# Osmotic signal transduction-like protein (Thermus): minibinder design notes

The target is the osmotic signal transduction-like protein from Thermus.

Target sequence: MEERMWIAEEKVSGARLEEICRMAGYTTSVDQDGDLVVHGDALKTLVVVNREKSVIHFACVFSFEPWVPEQDRLLFVNRVNDTTHVLRFSMKVQLPDILVVDYDLPFQGGVLESQIRFVLRLFHQGLPLLIALHGGAGLLR

Starting binder: MSEEDVARKRQLLYRFADLAFDIVVGNDEDSKYPAATIELLKRLVESDMSVEEFERLVDAAMKEIRERAERQ

Predicted complex (target, then binder):
């Protein structure tokens, strides 16, 4: 049984999040912008502390295949958002080939490590199921 | 095959997917097997398979993922 740890608001940091991810079994790296990248078996998740808004921003980016009509992309996004919890799917209007999946975990007043691990599981284990269910062959690169 | 049959098969598929999601996220299980099962069942939704046979497959798949989760 793993010790559960509460993280005081002021102690939420990229270094602490990297430690939590590594202890949970993920490989981590830091990208060119200095942001934490968490690698799973099927995808990678960007993890960013936004101190101004007191949220930990988790994001995963995909590309639609170029032959997928815009209408099918939008229907997929609506269908998955209609049926999922926590994770938010969106397309940028100016970049219609890009699918963003994100979630902002509030840490005002502190946060539990178990909450962070739960969000990581939503991305690394849950998201592949949502894509399998609502997507299809040839939807995403 | 009727539109009602396709709709019923799709409901059964979503029932499996809901259980699979809860198990992989809640138990930190590998999603590869359930994802592959979803893809297979999706192909069978519009197939000639009867609703009754499809339901038996879904029930067996649900039993399998529960048993895999219990072996943790």
């Amino acid at each position: 049984m793993e010790e559960r740890m509460w993280i005081a608001e002021e102690k939420v940091s990229g270094a602490r999040l990297e430690e939590i991810c590594r202890m949970a079994g993920y490989t981590t790296s830091v990208d060119q912008d200095g942001d934490l990248v968490v690698h799973g078996d099927a995808l990678k998740t960007l993890v960013v502390v936004n101190r101004e808004k007191s949220v930990i921003h988790f994001a995963c980016v995909f590309s639609f295949e170029p032959w997928v009509p815009e209408q099918d992309r939008l229907l997929f996004v609506n269908r998955v958002n209609d049926t999922t919890h926590v994770l938010r799917f969106s397309m940028k209007v100016q970049l219609p080939d890009i699918l963003v999946v994100d979630y902002d975990l509030p840490f005002q007043g502190g946060v539990l490590e178990s909450q962070i691990r739960f969000v990581l599981r939503l991305f690394h284990q849950g998201l592949p199921l949502l894509i399998a269910l609502h997507g299809g062959a040839g939807l995403l690169r | 095959m009727s539109e009602e049959d396709v709709a019923r098969k799709r409901q059964l598929l979503y029932r499996f997917a809901d259980l699979a999601f809860d198990i992989v996220v809640g138990n930190d299980e590998d999603s590869k097997y359930p994802a592959a099962t979803i893809e297979l069942l999706k192909r069978l939704v519009e197939s000639d398979m009867s609703v009754e046979e499809f339901e038996r497959l879904v029930d067996a798949a649900m039993k399998e993922i529960r048993e895999r989760a219990e072996r943790q």

Every structure and every ranking below was computed; none of it has been tested in the laboratory.

## Helix 1, the loop after it, and helix 3

Round 1 made two changes to the binder: A to Y at position 20, in helix 1, and E to T at position 29, in the following loop. The pair ranked far worse, and the parent sequence stayed as it was. A20 had only grazed the target's L129, and E29 its Q125. With both changes the model could no longer place the binder reliably, so no new contacts can be read. Tyrosine is much larger than alanine and may not have fitted, but the two changes were not separated.

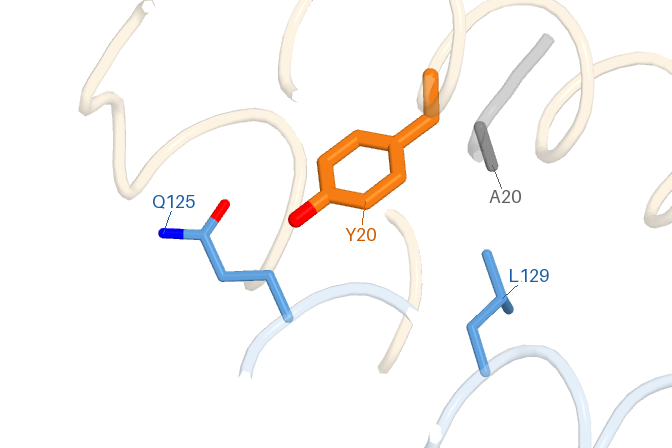
Close-up of A to Y at position 20, with the old side chain gray, the new one orange, and the target's Q125 and L129 blue. Throughout, dashed lines are the polar contacts of just the one model drawn; only those that persist from model to model count as bonds in the text.

Round 2 was a single change, A to G at position 61 in helix 3. Computed binding was essentially unchanged, and the parent sequence was kept. Neither residue had a lasting contact with the target, which probably explains why the swap mattered so little.

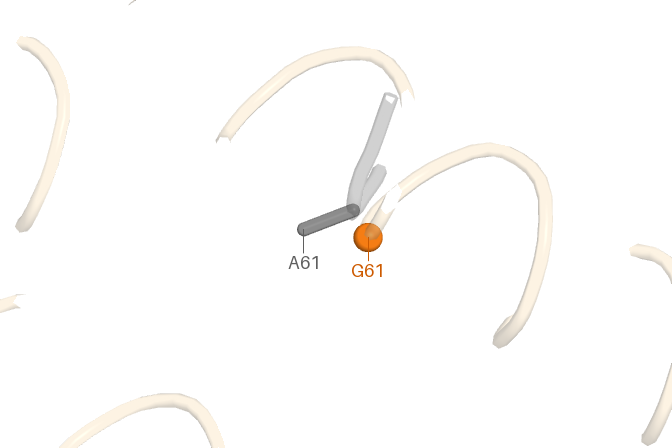
Close-up of A to G at position 61, where no target residue is close enough to be drawn.

Round 3 combined F to I at position 21, in helix 1, with D to S at position 30, in the loop. It ranked level with the parent sequence, which was not replaced. F21 had packed against the target's L122, G126 and L130; I21 packed against L129 and L130 instead. D30 had sat near the target's D41, two negative charges close together, while S30 only brushed Q125. Isoleucine is also hydrophobic, which may be why the leucine contacts largely held.

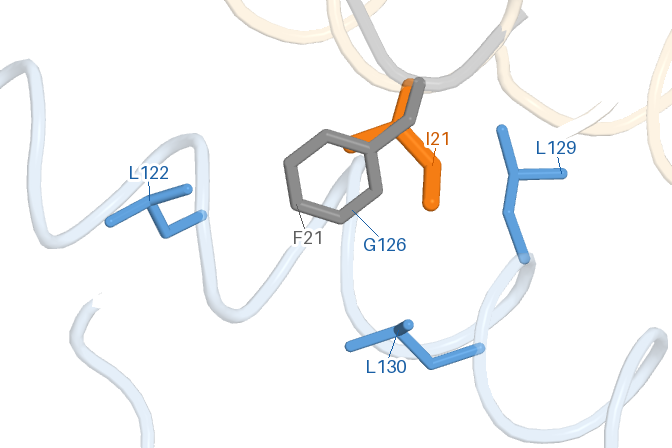
Close-up of F to I at position 21, with the target's L122, G126, L129 and L130.

## Helix 2 against the target's leucines

Round 4 changed A to E at position 35 and I to T at position 38, both in helix 2. The double change was a far poorer predicted binder and was dropped. I38 had been buried against the target's L129, A132 and L133, and A35 had lightly touched L129 and A132. Afterwards the binder had no dependable position in the model. Both changes put polar groups beside hydrophobic residues, a likely problem, though this round cannot say which did more harm.

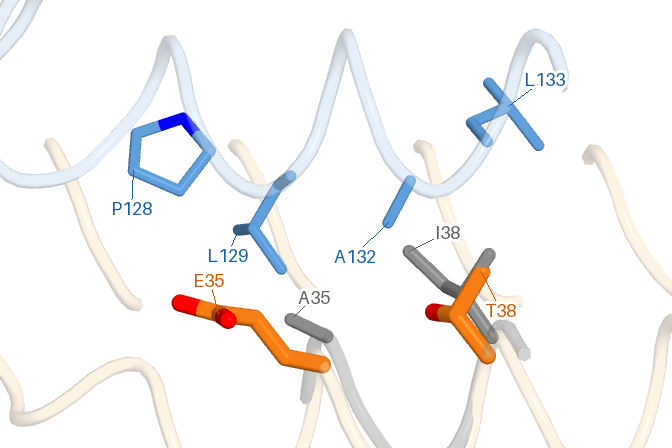
Close-up of I to T at position 38 and A to E at position 35, with the target's P128, L129, A132 and L133.

Round 5 paired K to R at position 42, in helix 2, with E to A at position 64, in helix 3. Computed binding went up, and both changes were carried into the parent sequence. K42 had hydrogen-bonded to the backbone of the target's A132 and G135 and packed on L133; R42 kept only packing on G135. Position 64 had no lasting contact before or after. Elsewhere, F21 gained L129 while E39 lost its packing on A132. The contacts do not account for the gain, and it cannot be assigned to either change.

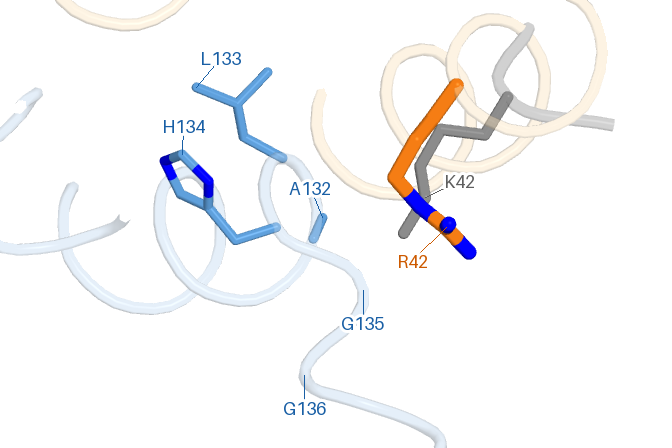
Close-up of K to R at position 42, with the target's A132, L133, H134, G135 and G136.

Round 6 changed R to H at position 42. The result was about the same, so arginine stayed. H42 still packed on the target's G135 and added H134, and the binder's E39 picked up A137. Keeping the G135 contact may be why so little changed.

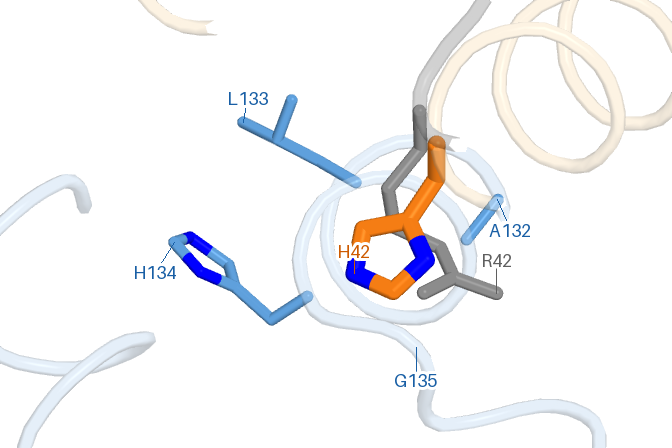
Close-up of R to H at position 42, with the target's A132, L133, H134 and G135.

Round 7 returned to position 38 with I to N alone. It ranked far worse, and the parent sequence was retained. The isoleucine's packing on the target's L129, A132 and L133 was replaced by a pose too uncertain to interpret. Asparagine is polar, as threonine is, and this hydrophobic surface probably offers it little.

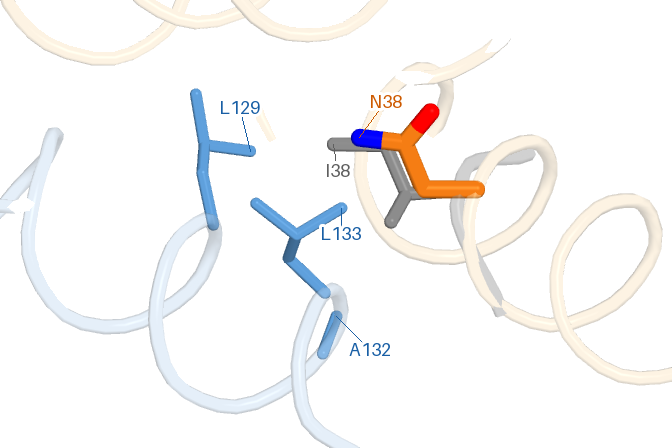
Close-up of I to N at position 38, with the variant laid onto the earlier design's pose beside the target's L129, A132 and L133.

## Helix 1 and the loop, position by position

Round 8 joined F to A at position 21 with S to D at position 31, the start of helix 2. The pair was predicted to impair binding severely and was not adopted. F21 had packed on the target's L122, G126, L129 and L130; A21 only skimmed L129. S31 had packed on Q125 and L129 and made a backbone hydrogen bond to Q125, all of which D31 lost. E29 gained a backbone hydrogen bond to Q125, while V25 lost its packing on R121. Alanine is probably too small to replace phenylalanine here, but the share due to D31 is unknown.

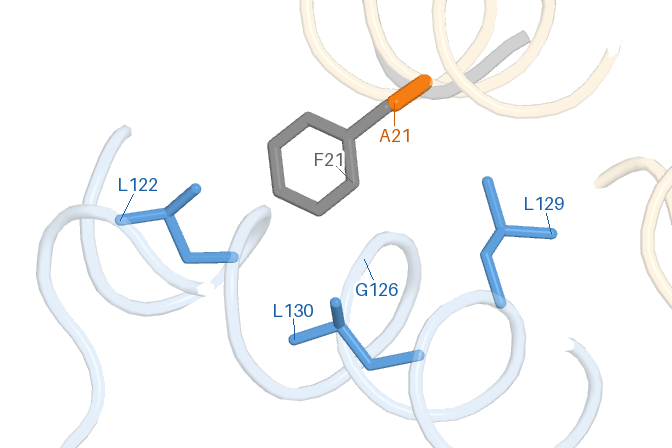
Close-up of F to A at position 21, with the target's L122, G126, L129 and L130.

Round 9 changed L to F at position 13. This was a poorer predicted binder, so leucine remained. Both side chains packed on the target's L133, but with F13 the neighboring A17 lost that same residue and V25 lost R121. The bulkier ring may have disturbed the contacts around it.

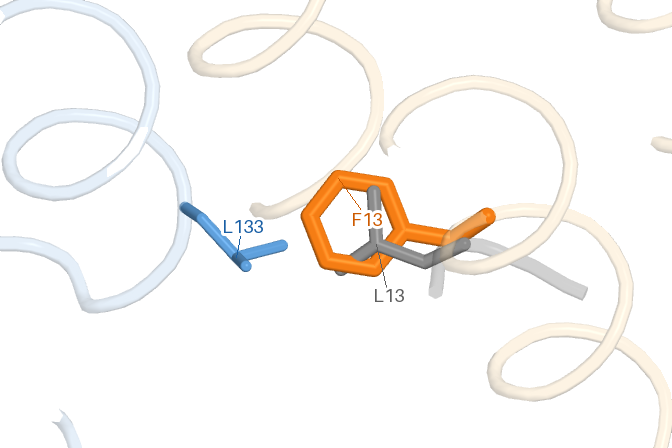
Close-up of L to F at position 13, with the target's L133.

Round 10 changed Y to R at position 14. Computed binding went down, and the parent sequence stood. Y14 had packed on the target's T83 and L133; R14 kept T83 and lost L133. A charged side chain is probably a weaker partner for leucine than an aromatic one.

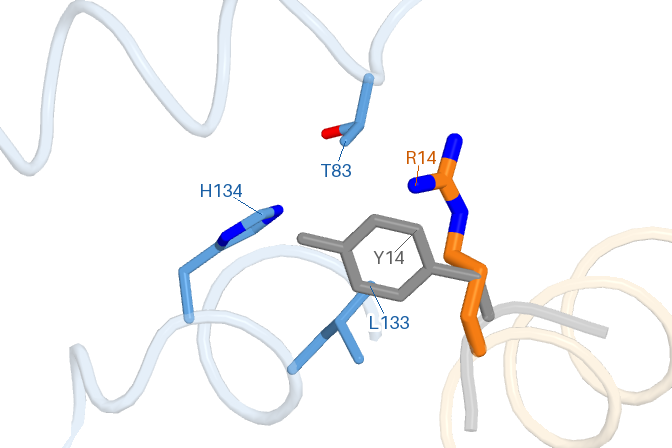
Close-up of Y to R at position 14, with the target's T83, L133 and H134.

Round 11 changed V to T at position 25. It ranked about level with the parent sequence, which was left alone. T25 kept the backbone hydrogen bond to the target's R121 and the packing on L122, but lost packing on F118 and R121. F21 also lost L129. Threonine is close to valine in size, which may have limited the effect.

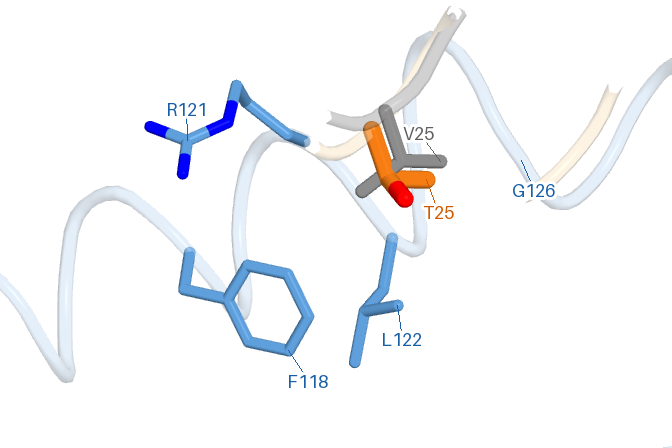
Close-up of V to T at position 25, with the target's F118, R121, L122 and G126.

Round 12 changed V to I at position 24. There was no real difference in computed binding, and valine was kept. I24 still packed on the target's L129 but no longer on Q125. Both side chains are hydrophobic, so either probably suits the leucine.

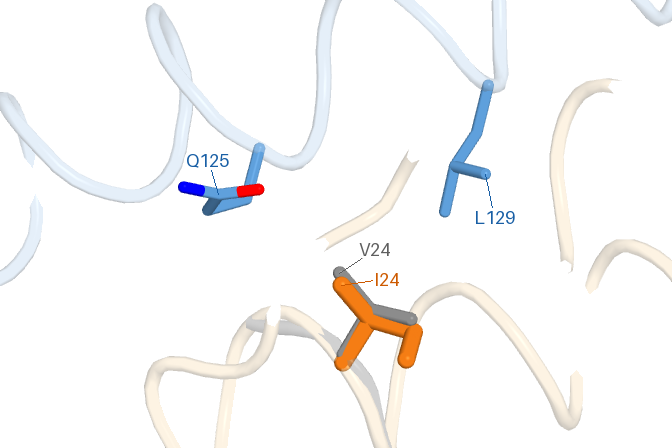
Close-up of V to I at position 24, with the target's Q125 and L129.

Round 13 brought together A to F at position 20 and D to E at position 28. The combination ranked far worse and went no further. A20 had merely touched the target's L129, while D28 had packed on R121. The variant gave no trustworthy pose. Glutamate keeps aspartate's negative charge, so the large ring at position 20 is the likelier culprit, though the changes were never tested apart.

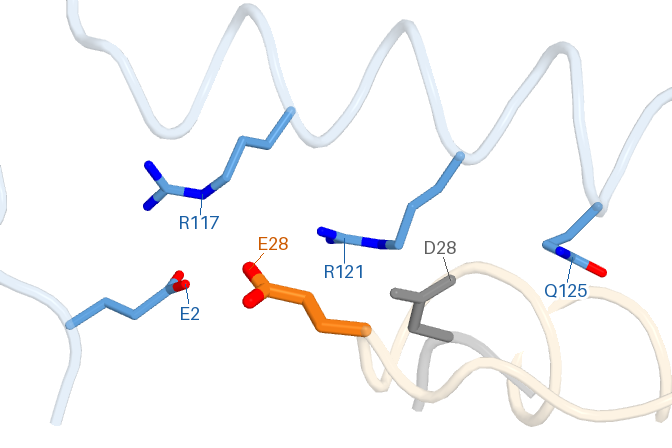
Close-up of D to E at position 28, with the variant laid onto the earlier design's pose beside the target's E2, R117, R121 and Q125.

Round 14 changed A to G at position 20, on its own. It was predicted to impair binding, and alanine was kept. The residue's slight contact with the target's L129 survived, but F21 and S31 both lost their packing on L129, while P34 gained it. The loss of even a small side chain may have unsettled the neighbors.

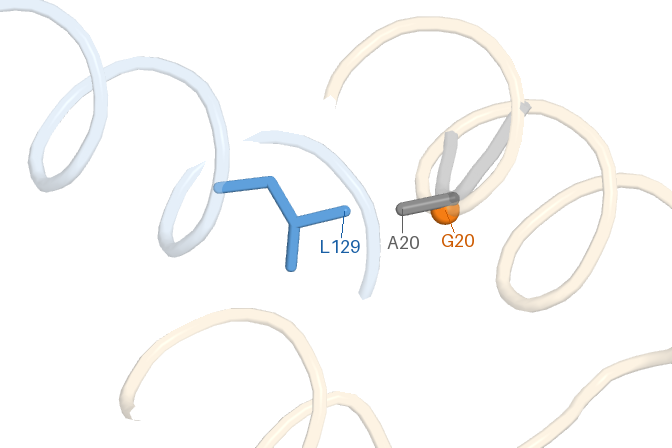
Close-up of A to G at position 20, with the target's L129.

Round 15 combined V to W at position 25 with E to S at position 29. The pair was a far poorer predicted binder, and the parent sequence did not change. W25 kept all of V25's contacts, with the target's F118, R121 and L122. S29 gained a backbone hydrogen bond to Q125, and D28 gained a salt bridge to R121 and hydrogen bonds to Q125. Against that, F21 lost L122 and L130, and S31 lost its backbone hydrogen bond to Q125. The large tryptophan may have pushed F21 out of place, but the changes came together.

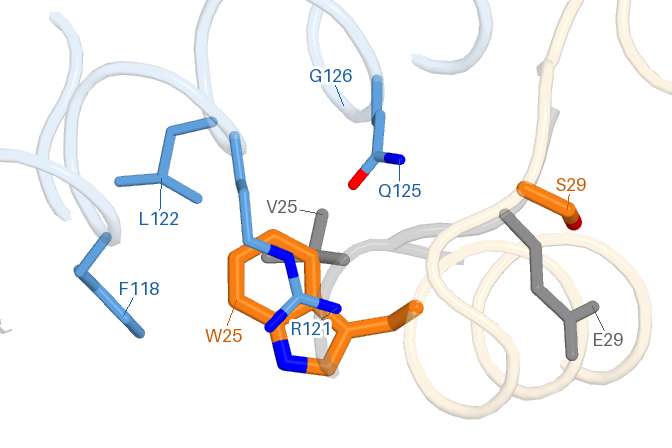
Close-up of V to W at position 25 and E to S at position 29, with the target's F118, R121, L122, Q125 and G126.

## Helix 2 and the start of helix 1

Round 16 changed P to I at position 34 and E to V at position 39, both in helix 2. It ranked far worse, and neither change was kept. Yet I34 packed more firmly on the target's L129 than P34 had, V39 packed on A132, and R42 gained a hydrogen bond to the backbone of L133. The contacts do not explain this result.

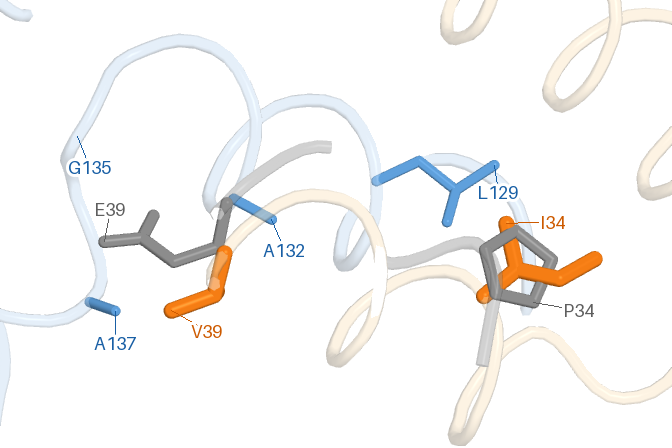
Close-up of E to V at position 39 and P to I at position 34, with the target's L129, A132, G135 and A137.

Round 17 changed Y to S at position 14. The variant ranked worse, and tyrosine stayed. Serine lost the packing on both T83 and L133 of the target. It is small and lacks the aromatic ring, so it probably cannot reach or cover what tyrosine did.

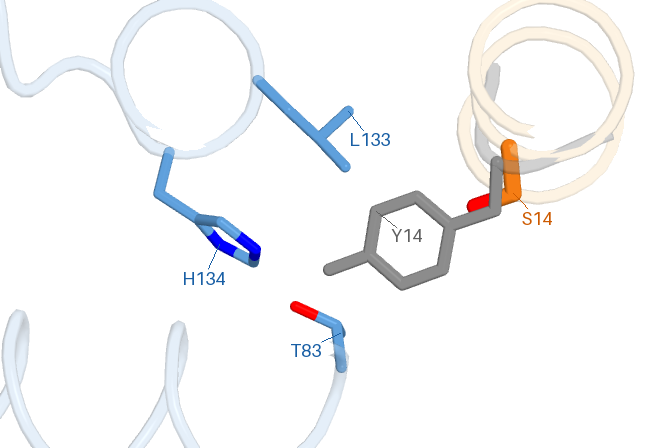
Close-up of Y to S at position 14, with the target's T83, L133 and H134.

Round 18 changed S to P at position 31, where helix 2 begins. This was a better predicted binder, and proline entered the parent sequence. S31's backbone hydrogen bond to the target's Q125 was lost, but P31 packed on Q125 and L129 and added P128. V25 also gained packing on Q125, and D28 a hydrogen bond to it. Proline's nonpolar side chain probably suits P128 and L129 better than serine's polar one.

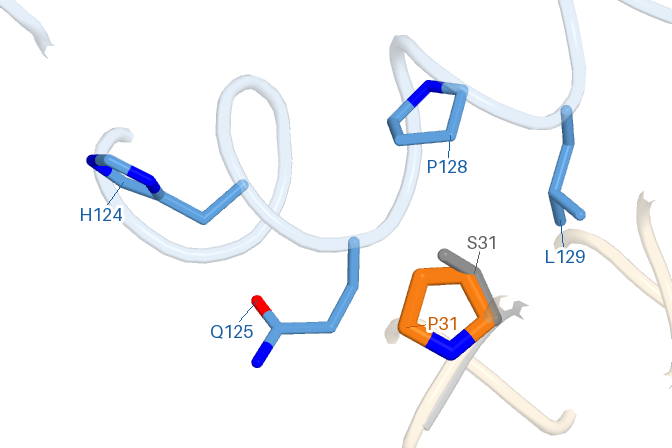
Close-up of S to P at position 31, with the target's H124, Q125, P128 and L129.

## The resulting design

The overall best was the parent sequence after round 18, carrying K to R at position 42, E to A at position 64 and S to P at position 31. It ranked far better than the starting binder, with a confidently predicted interface.

Final binder: MSEEDVARKRQLLYRFADLAFDIVVGNDEDPKYPAATIELLRRLVESDMSVEEFERLVDAAMKAIRERAERQ

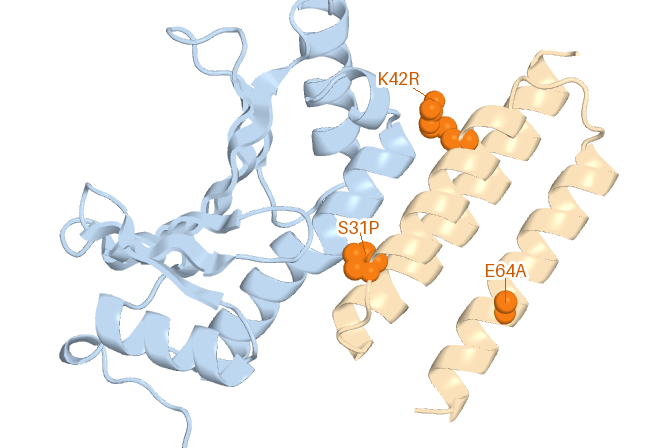
The whole final complex, with the target pale blue, the binder pale orange, and the side chains that differ from the start shown as orange spheres.

## What this target wants from a binder

The predictions favor a hydrophobic face on helices 1 and 2, set against the target's L122, L129, L130, A132 and L133. Position 38 needs a hydrophobic side chain: isoleucine served, and asparagine alone was enough to ruin the prediction. Position 21 wants a sizable hydrophobic residue. Phenylalanine and isoleucine ranked alike, while alanine failed alongside another change. Position 14 favors tyrosine over arginine or serine, and position 13 leucine over phenylalanine.

Positions 24 and 25 accept side chains about the size of valine; tryptophan at 25 is a risk, though it was tried only in a pair. Alanine suits position 20: glycine ranked worse, and both large aromatics appeared in pairs that ranked far worse. At position 31, proline is favored over serine against Q125, P128 and L129. Position 42 takes arginine or histidine near G135, but arginine's advantage over lysine remains tangled with the change at position 64.

D28 faces the target's R121 with opposite charge and is sensibly kept, though its one replacement was never isolated. Above all, the predictions advise against polar groups facing the leucines and against bulk where the helix sits close. New contacts alone are no guarantee: rounds 15 and 16 gained several and still ranked far worse.